The binder covered a surface of a bacterial chitooligosaccharide deacetylase that was built mostly from loops, with charged and polar side chains lying among aromatic ones.

Target sequence: MGRITLTFDNGPEPEMTSLVLDVLRKQAVQATFFVIGRNLERPGARAVVERARAEGHWIGNHSFTHRISLGNAPTDSFFDDEVSRTFDALGDLAHPDRLFRPFCNAGLIDHQLFRKADIRKMSDAKITCVLFNSVPRDWEHADAWVNRALSELTTKPWTTIVLHDIYGYPDGVDVRSMLQLDRFMSLAKEQGHEFLQEFSPDCVPIRRGDICFDIQSLAN

Starting minibinder, 64 residues: MKKLRFKTREGFKEFELDENVFDELVYLAERIYDKENADKLFEVAEENGVSEDELDRIIDMVNV

Structure prediction before any mutation:
């Protein structure tokens, strides 16, 4: 029995994000969506993010392009081009604590996440950096992620899980992993777990610009 | 052969990729942090007719 914080990366995708929102409303759970700034240009994208905000979910920043980590920045302006630009595109949709989840290469939390200068930039910009402690790989198999996620809930008192409100790539079939979200949430509740919106402290190295614990290992 | 179906800016697209090509794209996308792998990723995608939208989806699929 523990606490679960739901987070969704790499959206918005209007159909998939709407499906997730419908499940969250049914389950009476609020979550956080870390949005790729480029995706806001999709038809219907802003409207679904507006719906998410109106239904009490938090909206965060997941870089503008989601192609290269800040730690591997090709230019000096990369932080502005990826992070600042996305906050500008989100405007008032973004949570006031300026929630940001960096591009994490294949779910790795290591020295490639940031350059050392990015830590100062996040601090100066009053950014809340939100990481994760569970990645069930919901993109690999339509329903196998559910058992992996449930298993990981038993290993820690507070799980900040990363799921994705985008399409998956099944073997020869377009299968939407989020069709299993309602089943996951129901099973987790039956096992005595509690859903909440706040993040586990071990996943928030920077809160509103204040460094909460040493993150030098996450920077080049 | 793998059949891939996903929503793009232009609607639903479906295409077939050689399984080895798909596996290579996934392998390279998981290692996009390395410039040589990133360059190879875009090269392999272009050689096999994978659009920018389709490649963005593969990158998004395997990176958090």
């Amino acid at each position: 029995m523990g606490r679960i914080t739901l987070t969704f990366d790499n959206g918005p995708e209007p159909e998939m994000t709407s499906l997730v929102l419908d499940v969250l409303r049914k389950q009476a759970v609020q979550a956080t969506f870390f949005v790729i700034g480029r995706n806001l240009e999709r038809p219907g994208a802003r409207a679904v993010v507006e719906r998410a905000r109106a239904e009490g979910h938090w909206i965060g920043n997941h870089s503008f392009t989601h192609r290269i980590s800040l730690g591997n920045a090709p230019t000096d302006s990369f932080f502005d081009d990826e992070v600042s630009r996305t906050f500008d595109a989100l405007g008032d949709l973004a949570h006031p604590d300026r929630l940001f989840r960096p591009f994490c290469n294949a779910g790795l939390i290591d020295h490639q996440l940031f350059r050392k200068a990015d830590i100062r930039k996040m601090s100066d910009a009053k950014i809340t950096c939100v990481l994760f402690n569970s990645v069930p790989r919901d993109w690999e198999h339509a329903d196998a992620w559910v058992n992996r996620a449930l298993s990981e809930l038993t290993t820690k008192p507070w799980t900040t899980i990363v799921l994705h409100d985008i399409y998956g790539y099944p073997d020869g079939v377009d299968v939407r992993s989020m069709l299993q979200l309602d089943r996951f949430m129901s099973l987790a509740k039956e096992q005595g777990h509690e859903f909440l919106q706040e993040f586990s402290p071990d996943c928030v190295p920077i809160r509103r610009g204040d460094i909460c614990f040493d993150i030098q290992s996450l920077a080049n | 052969m793998k059949k891939l179906r996903f929503k793009t800016r232009e609607g639903f697209k479906e295409f077939e990729l050689d399984e080895n090509v798909f596996d290579e794209l996934v392998y390279l996308a998981e290692r996009i942090y390395d410039k040589e792998n990133a360059d190879k990723l875009f090269e392999v995608a272009e050689e096999n007719g994978v659009s920018e939208d389709e490649l963005d989806r593969i990158i998004d699929m395997v990176n958090v």

At the outset, the binder's third helix ran past the target's E13, R38 and R67, and its C-terminal tail lay against the target loop from F103 to G107. All structures and binding changes described here came from computation, and none was measured at the bench. Each design was made by mutating the best binder so far, called the reference, and was compared with it.

## Design 1: N63A

N63A was predicted to be harmful. In the binder's tail, N63 had packed against target F103 and hydrogen-bonded to target N105 and the backbone of A106, while its own backbone bonded to target N10. Alanine lacks the amide needed for the side-chain bonds, a likely reason why the variant could not be placed with confidence.

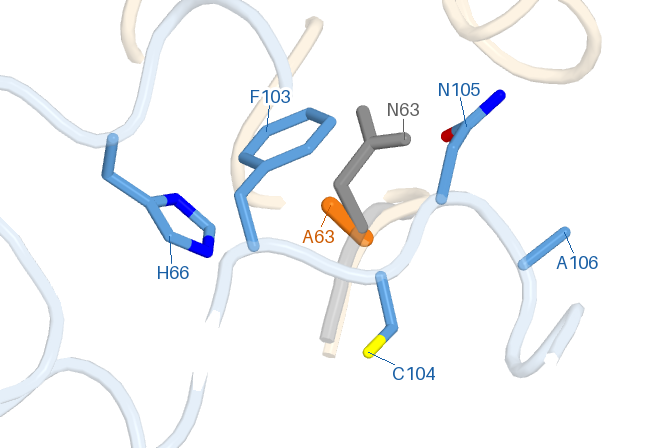
N63A near target F103, N105 and A106, with the old side chain gray, the new one orange and target residues blue. The close-ups each come from a single predicted structure, whose polar contacts are dashed; the text follows the consensus of the predictions, so the two can differ.

## Design 2: D60N/N63D

The pair D60N/N63D was also predicted to be harmful. D60, in the third helix, had formed a salt bridge with target R38 and a hydrogen bond with target H66. The mutations removed that negative charge and added one in the tail, changing shape very little. No reliable pose emerged, and their effects could not be separated.

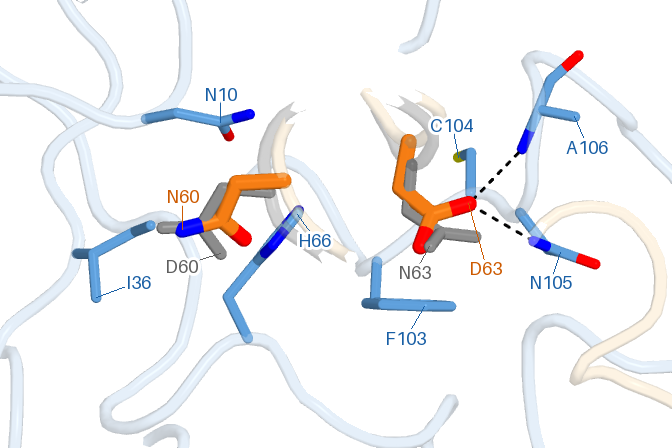
D60N/N63D with target N10, H66, F103 and N105.

## Design 3: K3P

K3P was predicted to be harmless, though it brought no gain. K3, in the first strand, had only grazed target P170, so there was little contact to lose. The variant's placement was uncertain, leaving open how proline was accommodated.

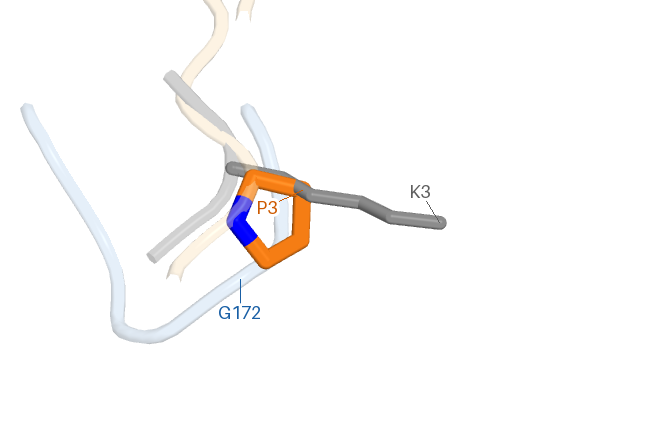
K3P near target G172, with the variant laid onto the earlier pose.

## Design 4: F12Y

Predicted binding was essentially unchanged by F12Y. F12, in the second strand, had rested on target Y167, whereas tyrosine found no lasting partner. Elsewhere, binder K7 gained a salt bridge with target E15 and binder N63 packed against target N105, which may have offset the loss.

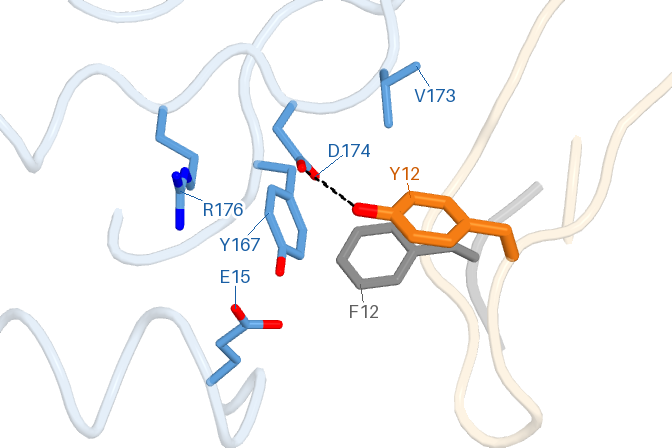
F12Y with target E15, Y167 and D174.

## Design 5: D60H

The prediction for D60H was harmful. Histidine replaced the small carboxylate that had engaged target R38 and H66 with a larger, mostly uncharged ring, and the pose became uncertain. Loss of the salt bridge was a plausible cause, as it had been for D60N.

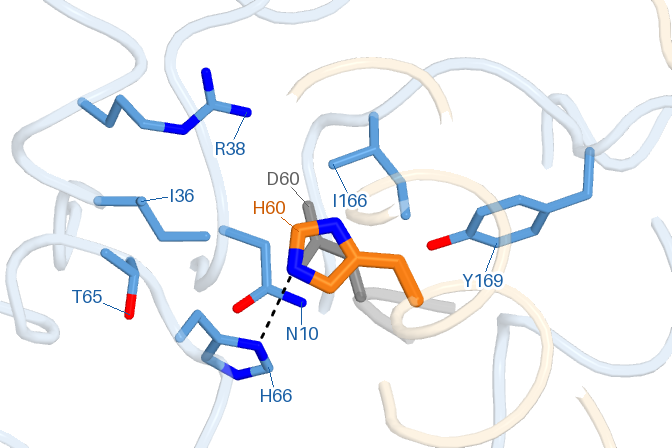
D60H among target N10, R38 and H66.

## Design 6: F12I/M61Y

Together, F12I/M61Y were predicted to be neutral. I12 gave up the contact with target Y167. In the third helix, M61 had packed on target Y169; tyrosine spread across target W139 and I166 through P170, hydrogen-bonding to the backbones of Y167 and G168. Meanwhile, binder Y33 and N63 lost hydrogen bonds to target N105. The broader contact thus brought no net benefit in this combination.

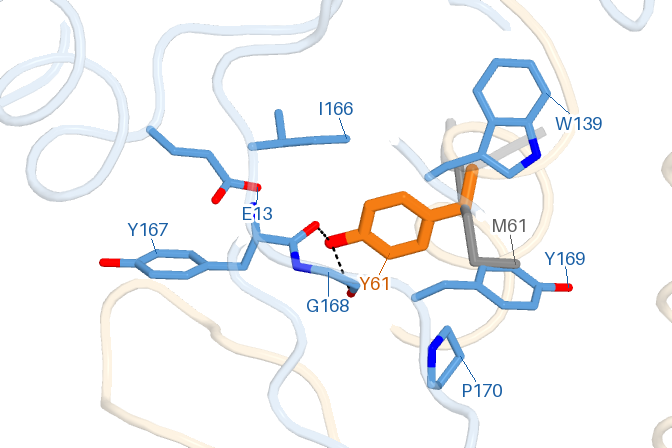
M61Y against target W139 and I166 through P170.

## Design 7: M61A

M61A was predicted to be harmless. Alanine removed most of the side chain that had lain on target Y169. Although the pose was doubtful, similar outcomes with a small residue here and a large one in the previous design suggested a tolerant position.

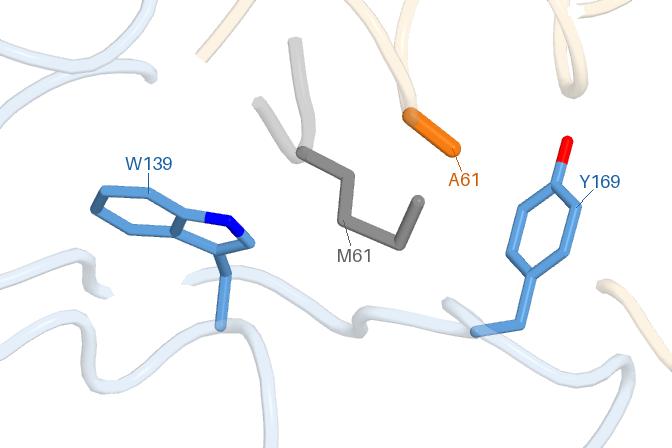
M61A beside target W139 and Y169.

## Design 8: R9K

The conservative mutation R9K came out as neutral in the prediction. R9, in a binder loop, had only brushed target R38 and R42, and lysine kept the charge without settling on a partner. Binder N63 lost its hydrogen bond to target N105 at no evident cost, so that bond alone seemed dispensable.

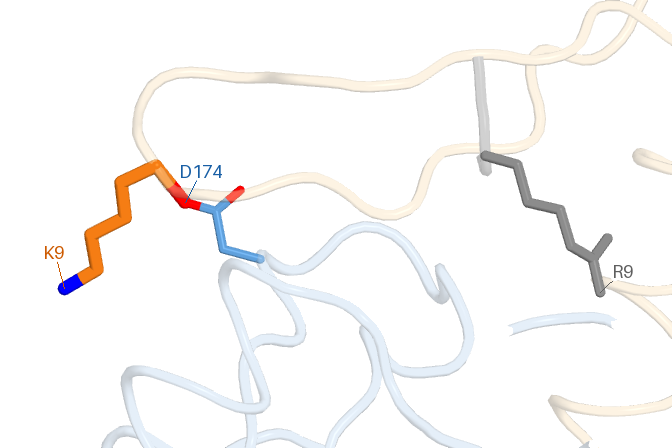
R9K near target D174, with the old binder laid onto the new pose.

## Design 9: L4Q

L4Q was predicted to be harmful. L4, in the first strand, had no persistent contact with the target, so the interface offered no direct explanation. A polar glutamine may have disturbed the binder's own hydrophobic packing; the variant had no dependable pose.

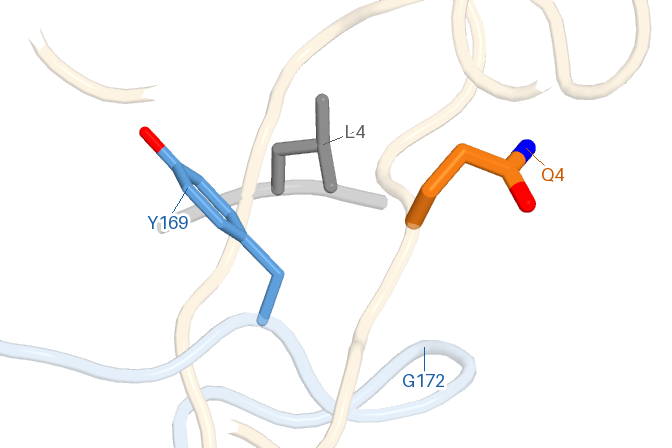
L4Q near target Y169 and G172, with the variant laid onto the earlier pose.

## Design 10: L4N/D60W

Combining L4N and D60W was predicted to be harmful, and left the pose unresolved. Position 4 again became polar, while a bulky, neutral indole replaced the carboxylate that had paired with target R38 and H66. Both positions had already suffered from single mutations, so either could have been responsible.

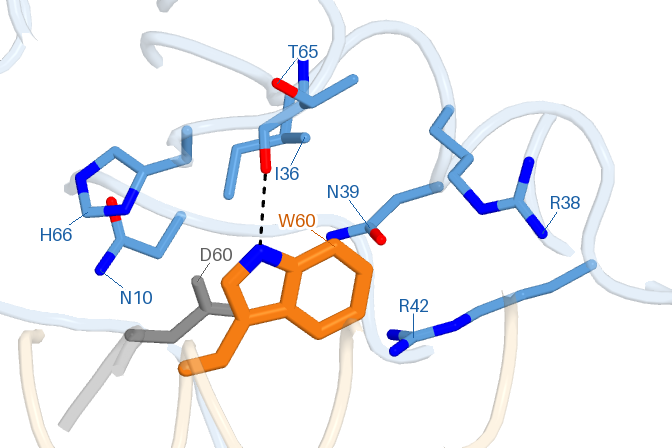
D60W among target N10, R38, R42 and H66.

## Design 11: I58V/V64E

A harmful effect was predicted for I58V/V64E. I58, in the third helix, had no regular target partner. The terminal V64, however, had packed against target C104, G107, F132 and V162, with a backbone-to-backbone hydrogen bond to C104. Putting a charge into this largely nonpolar pocket was the likelier problem, but the pose was uncertain and neither mutation was tried alone.

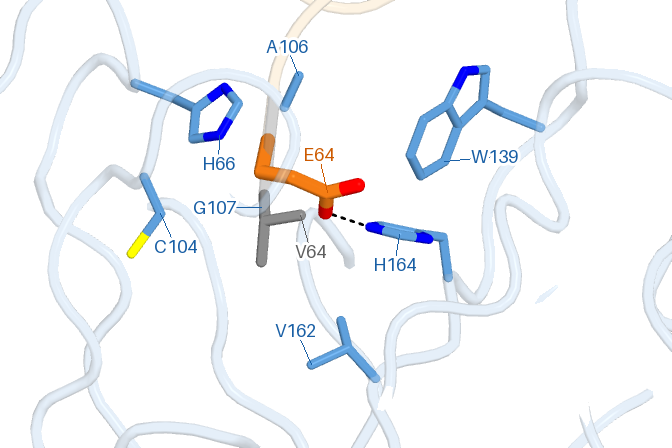
V64E with target C104, G107, W139 and V162.

## Design 12: A38M/N63D

A38M/N63D was predicted to be helpful, and this design became the reference. In the second helix, A38 had made no sustained target contact, but the longer methionine reached the hydrophobic target residue I68. D63 preserved the asparagine's contacts with target N10, F103, N105 and A106. Binder Y33 also gained packing on target D110, and binder E52 on target R67.

The new hydrophobic contact was a plausible source of the gain, though the pair did not isolate it. That D63 was accommodated here made D60N the stronger suspect in design 2.

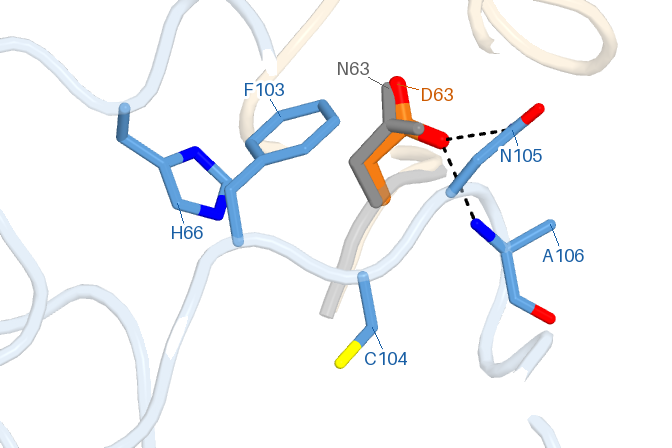
N63D with target F103, N105 and A106.

## Design 13: Y33T

Y33T was predicted to be harmful. In the reference, the loop residue Y33 had packed against target S69, C104, N105, L108, D110 and Q112, and its hydroxyl had bonded to the backbones of N105 and L108. Threonine also carries a hydroxyl but was probably too short to span this surface, and it yielded no trustworthy pose.

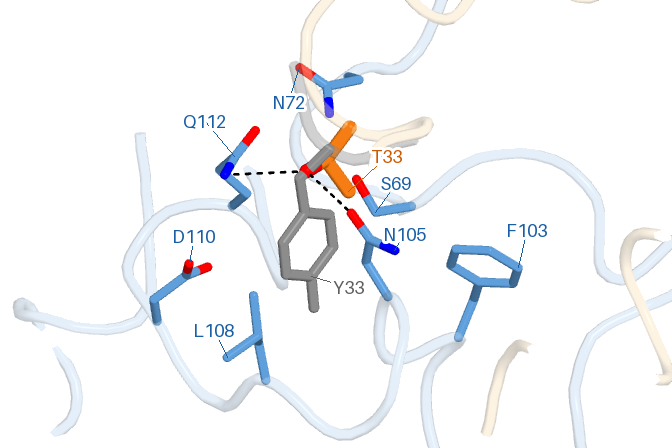
Y33T with target S69, N105, L108, D110 and Q112.

## Design 14: D56E

D56E was predicted to be strongly harmful. From the third helix, D56 had packed against target R38 and R67 and formed salt bridges with both. Glutamate kept the charge and added only a methylene group, yet the binder could no longer be placed reliably. The arginines apparently required a carboxylate at a particular reach from the helix.

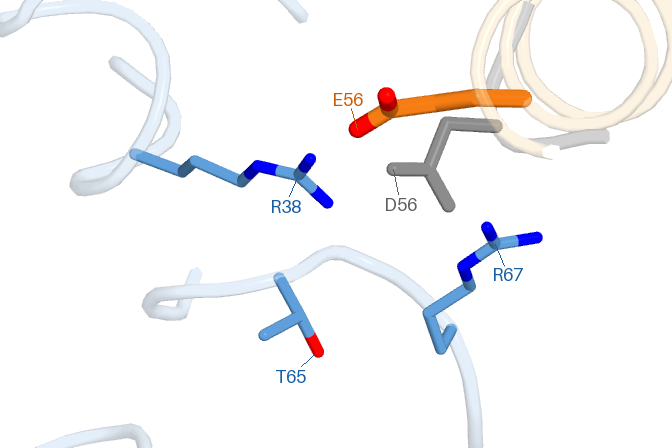
D56E with target R38, T65 and R67.

## Design 15: V21P

The loop mutation V21P was predicted to be very helpful, and was carried forward in the new reference. Neither valine nor proline held a contact with the target, but the binder shifted its pose. Binder R9 gained a hydrogen bond to target N105 and packing on L108, and binder E30 packed on target A106. Binder I32 lost its packing on target F103 and N105, and binder Y33 left target S69.

Proline restricts the backbone and often suits the start of a helix. Sitting just before the first helix, it may have acted indirectly through the binder's shape.

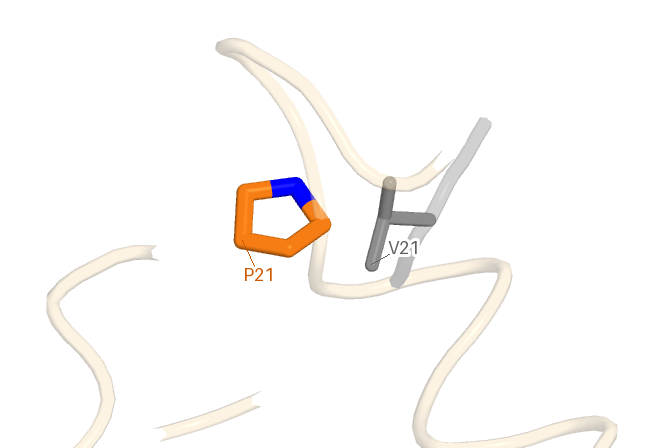
V21P, with no target residue close enough to be drawn.

## Design 16: D63N

Restoring asparagine through D63N was predicted to be helpful, and the reference was updated again. N63 kept the hydrogen bonds to target N10, N105 and A106 and the packing on F103, though not aspartate's packing on N105. Binder E30 gained a salt bridge with target R137, and binder D60 packed against target H66.

An amide can donate as well as accept hydrogen bonds, and may have suited this loop better than a carboxylate. The result also pointed to A38M as the useful part of design 12, although the pose had changed since then.

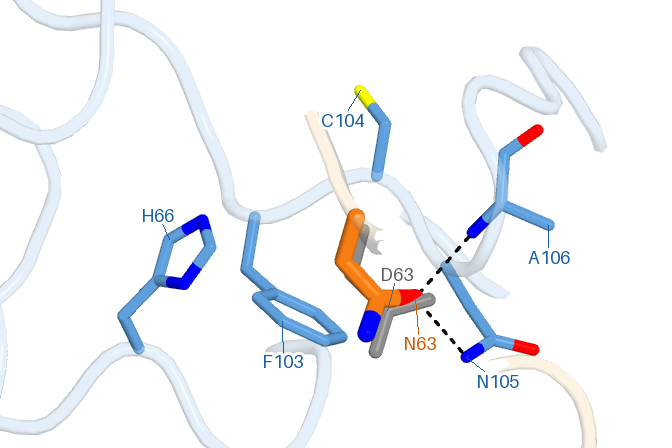
D63N with target F103, N105 and A106.

## Design 17: R5D

For R5D, the prediction was strongly harmful. Neither residue at this first-strand position held a target contact, although R5 had paired with target D174 in the starting design. Binder R9 lost its contacts with target N105 and L108, and binder E30 its backbone bond to N105, while binder K7, R9 and F12 gained packing on target Y167, G172 and P170, respectively. The charge reversal seemed to disturb the interface indirectly, by a route the contacts did not reveal.

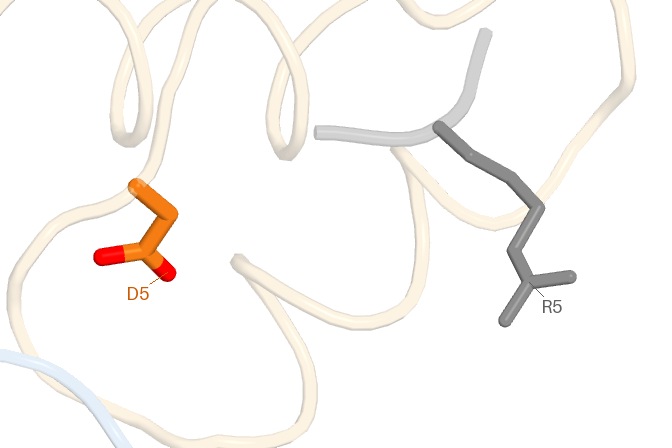
R5D, with the old binder laid onto the new pose and no target residue close enough to be drawn.

## Design 18: D60L

D60L was predicted to be harmful. Leucine retained the backbone hydrogen bond to target N10 and packed against target N10, H66 and I166, but gave up the salt bridge to R38 and the hydrogen bond to H66. Binder D56 also lost packing on target R38. Nonpolar contact apparently could not replace the carboxylate, consistent with every other substitution at position 60.

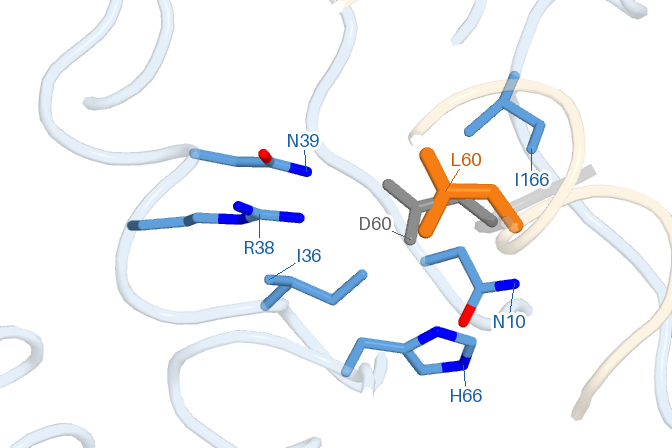
D60L among target N10, R38, H66 and I166.

## What the target favored

The best binder was design 16, which differed from the start only by V21P and A38M. It was predicted to bind far better, with a confidently modelled interface.

Final sequence: MKKLRFKTREGFKEFELDENPFDELVYLAERIYDKENMDKLFEVAEENGVSEDELDRIIDMVNV

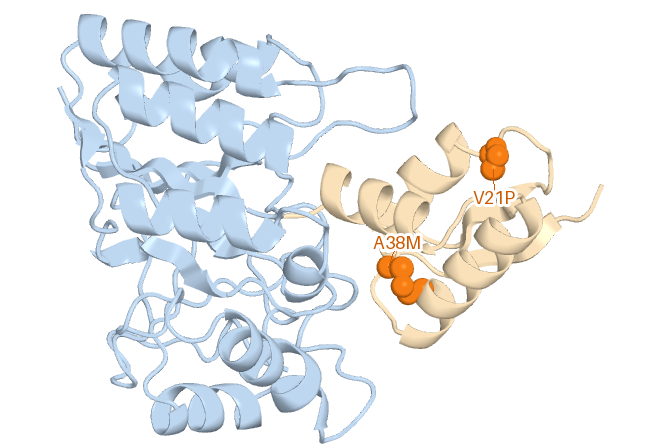
The final complex, with the target pale blue, the binder pale orange and the V21P and A38M side chains as orange spheres.

The predictions favored short acidic side chains on the binder's third helix: D56 against target R38 and R67, and D60 against target R38 and H66. In the tail, they favored asparagine at 63 beside target F103, N105 and A106, and probably a nonpolar residue such as V64 in the pocket lined by target C104, F132, W139 and V162. Methionine at binder position 38 appeared to suit target I68. Tyrosine was preferred to threonine at 33, although it lacked a steady contact in the final pose.

Away from direct contact, the predictions favored P21 and the retention of L4 and R5. Positions 3, 9, 12 and 61 tolerated the mutations tried, but only before the pose shifted. The changes to avoid were lengthening D56, removing the charge of D60, trimming N63 to alanine, making L4 polar, reversing the charge of R5 and, less certainly, placing an acidic side chain at 64.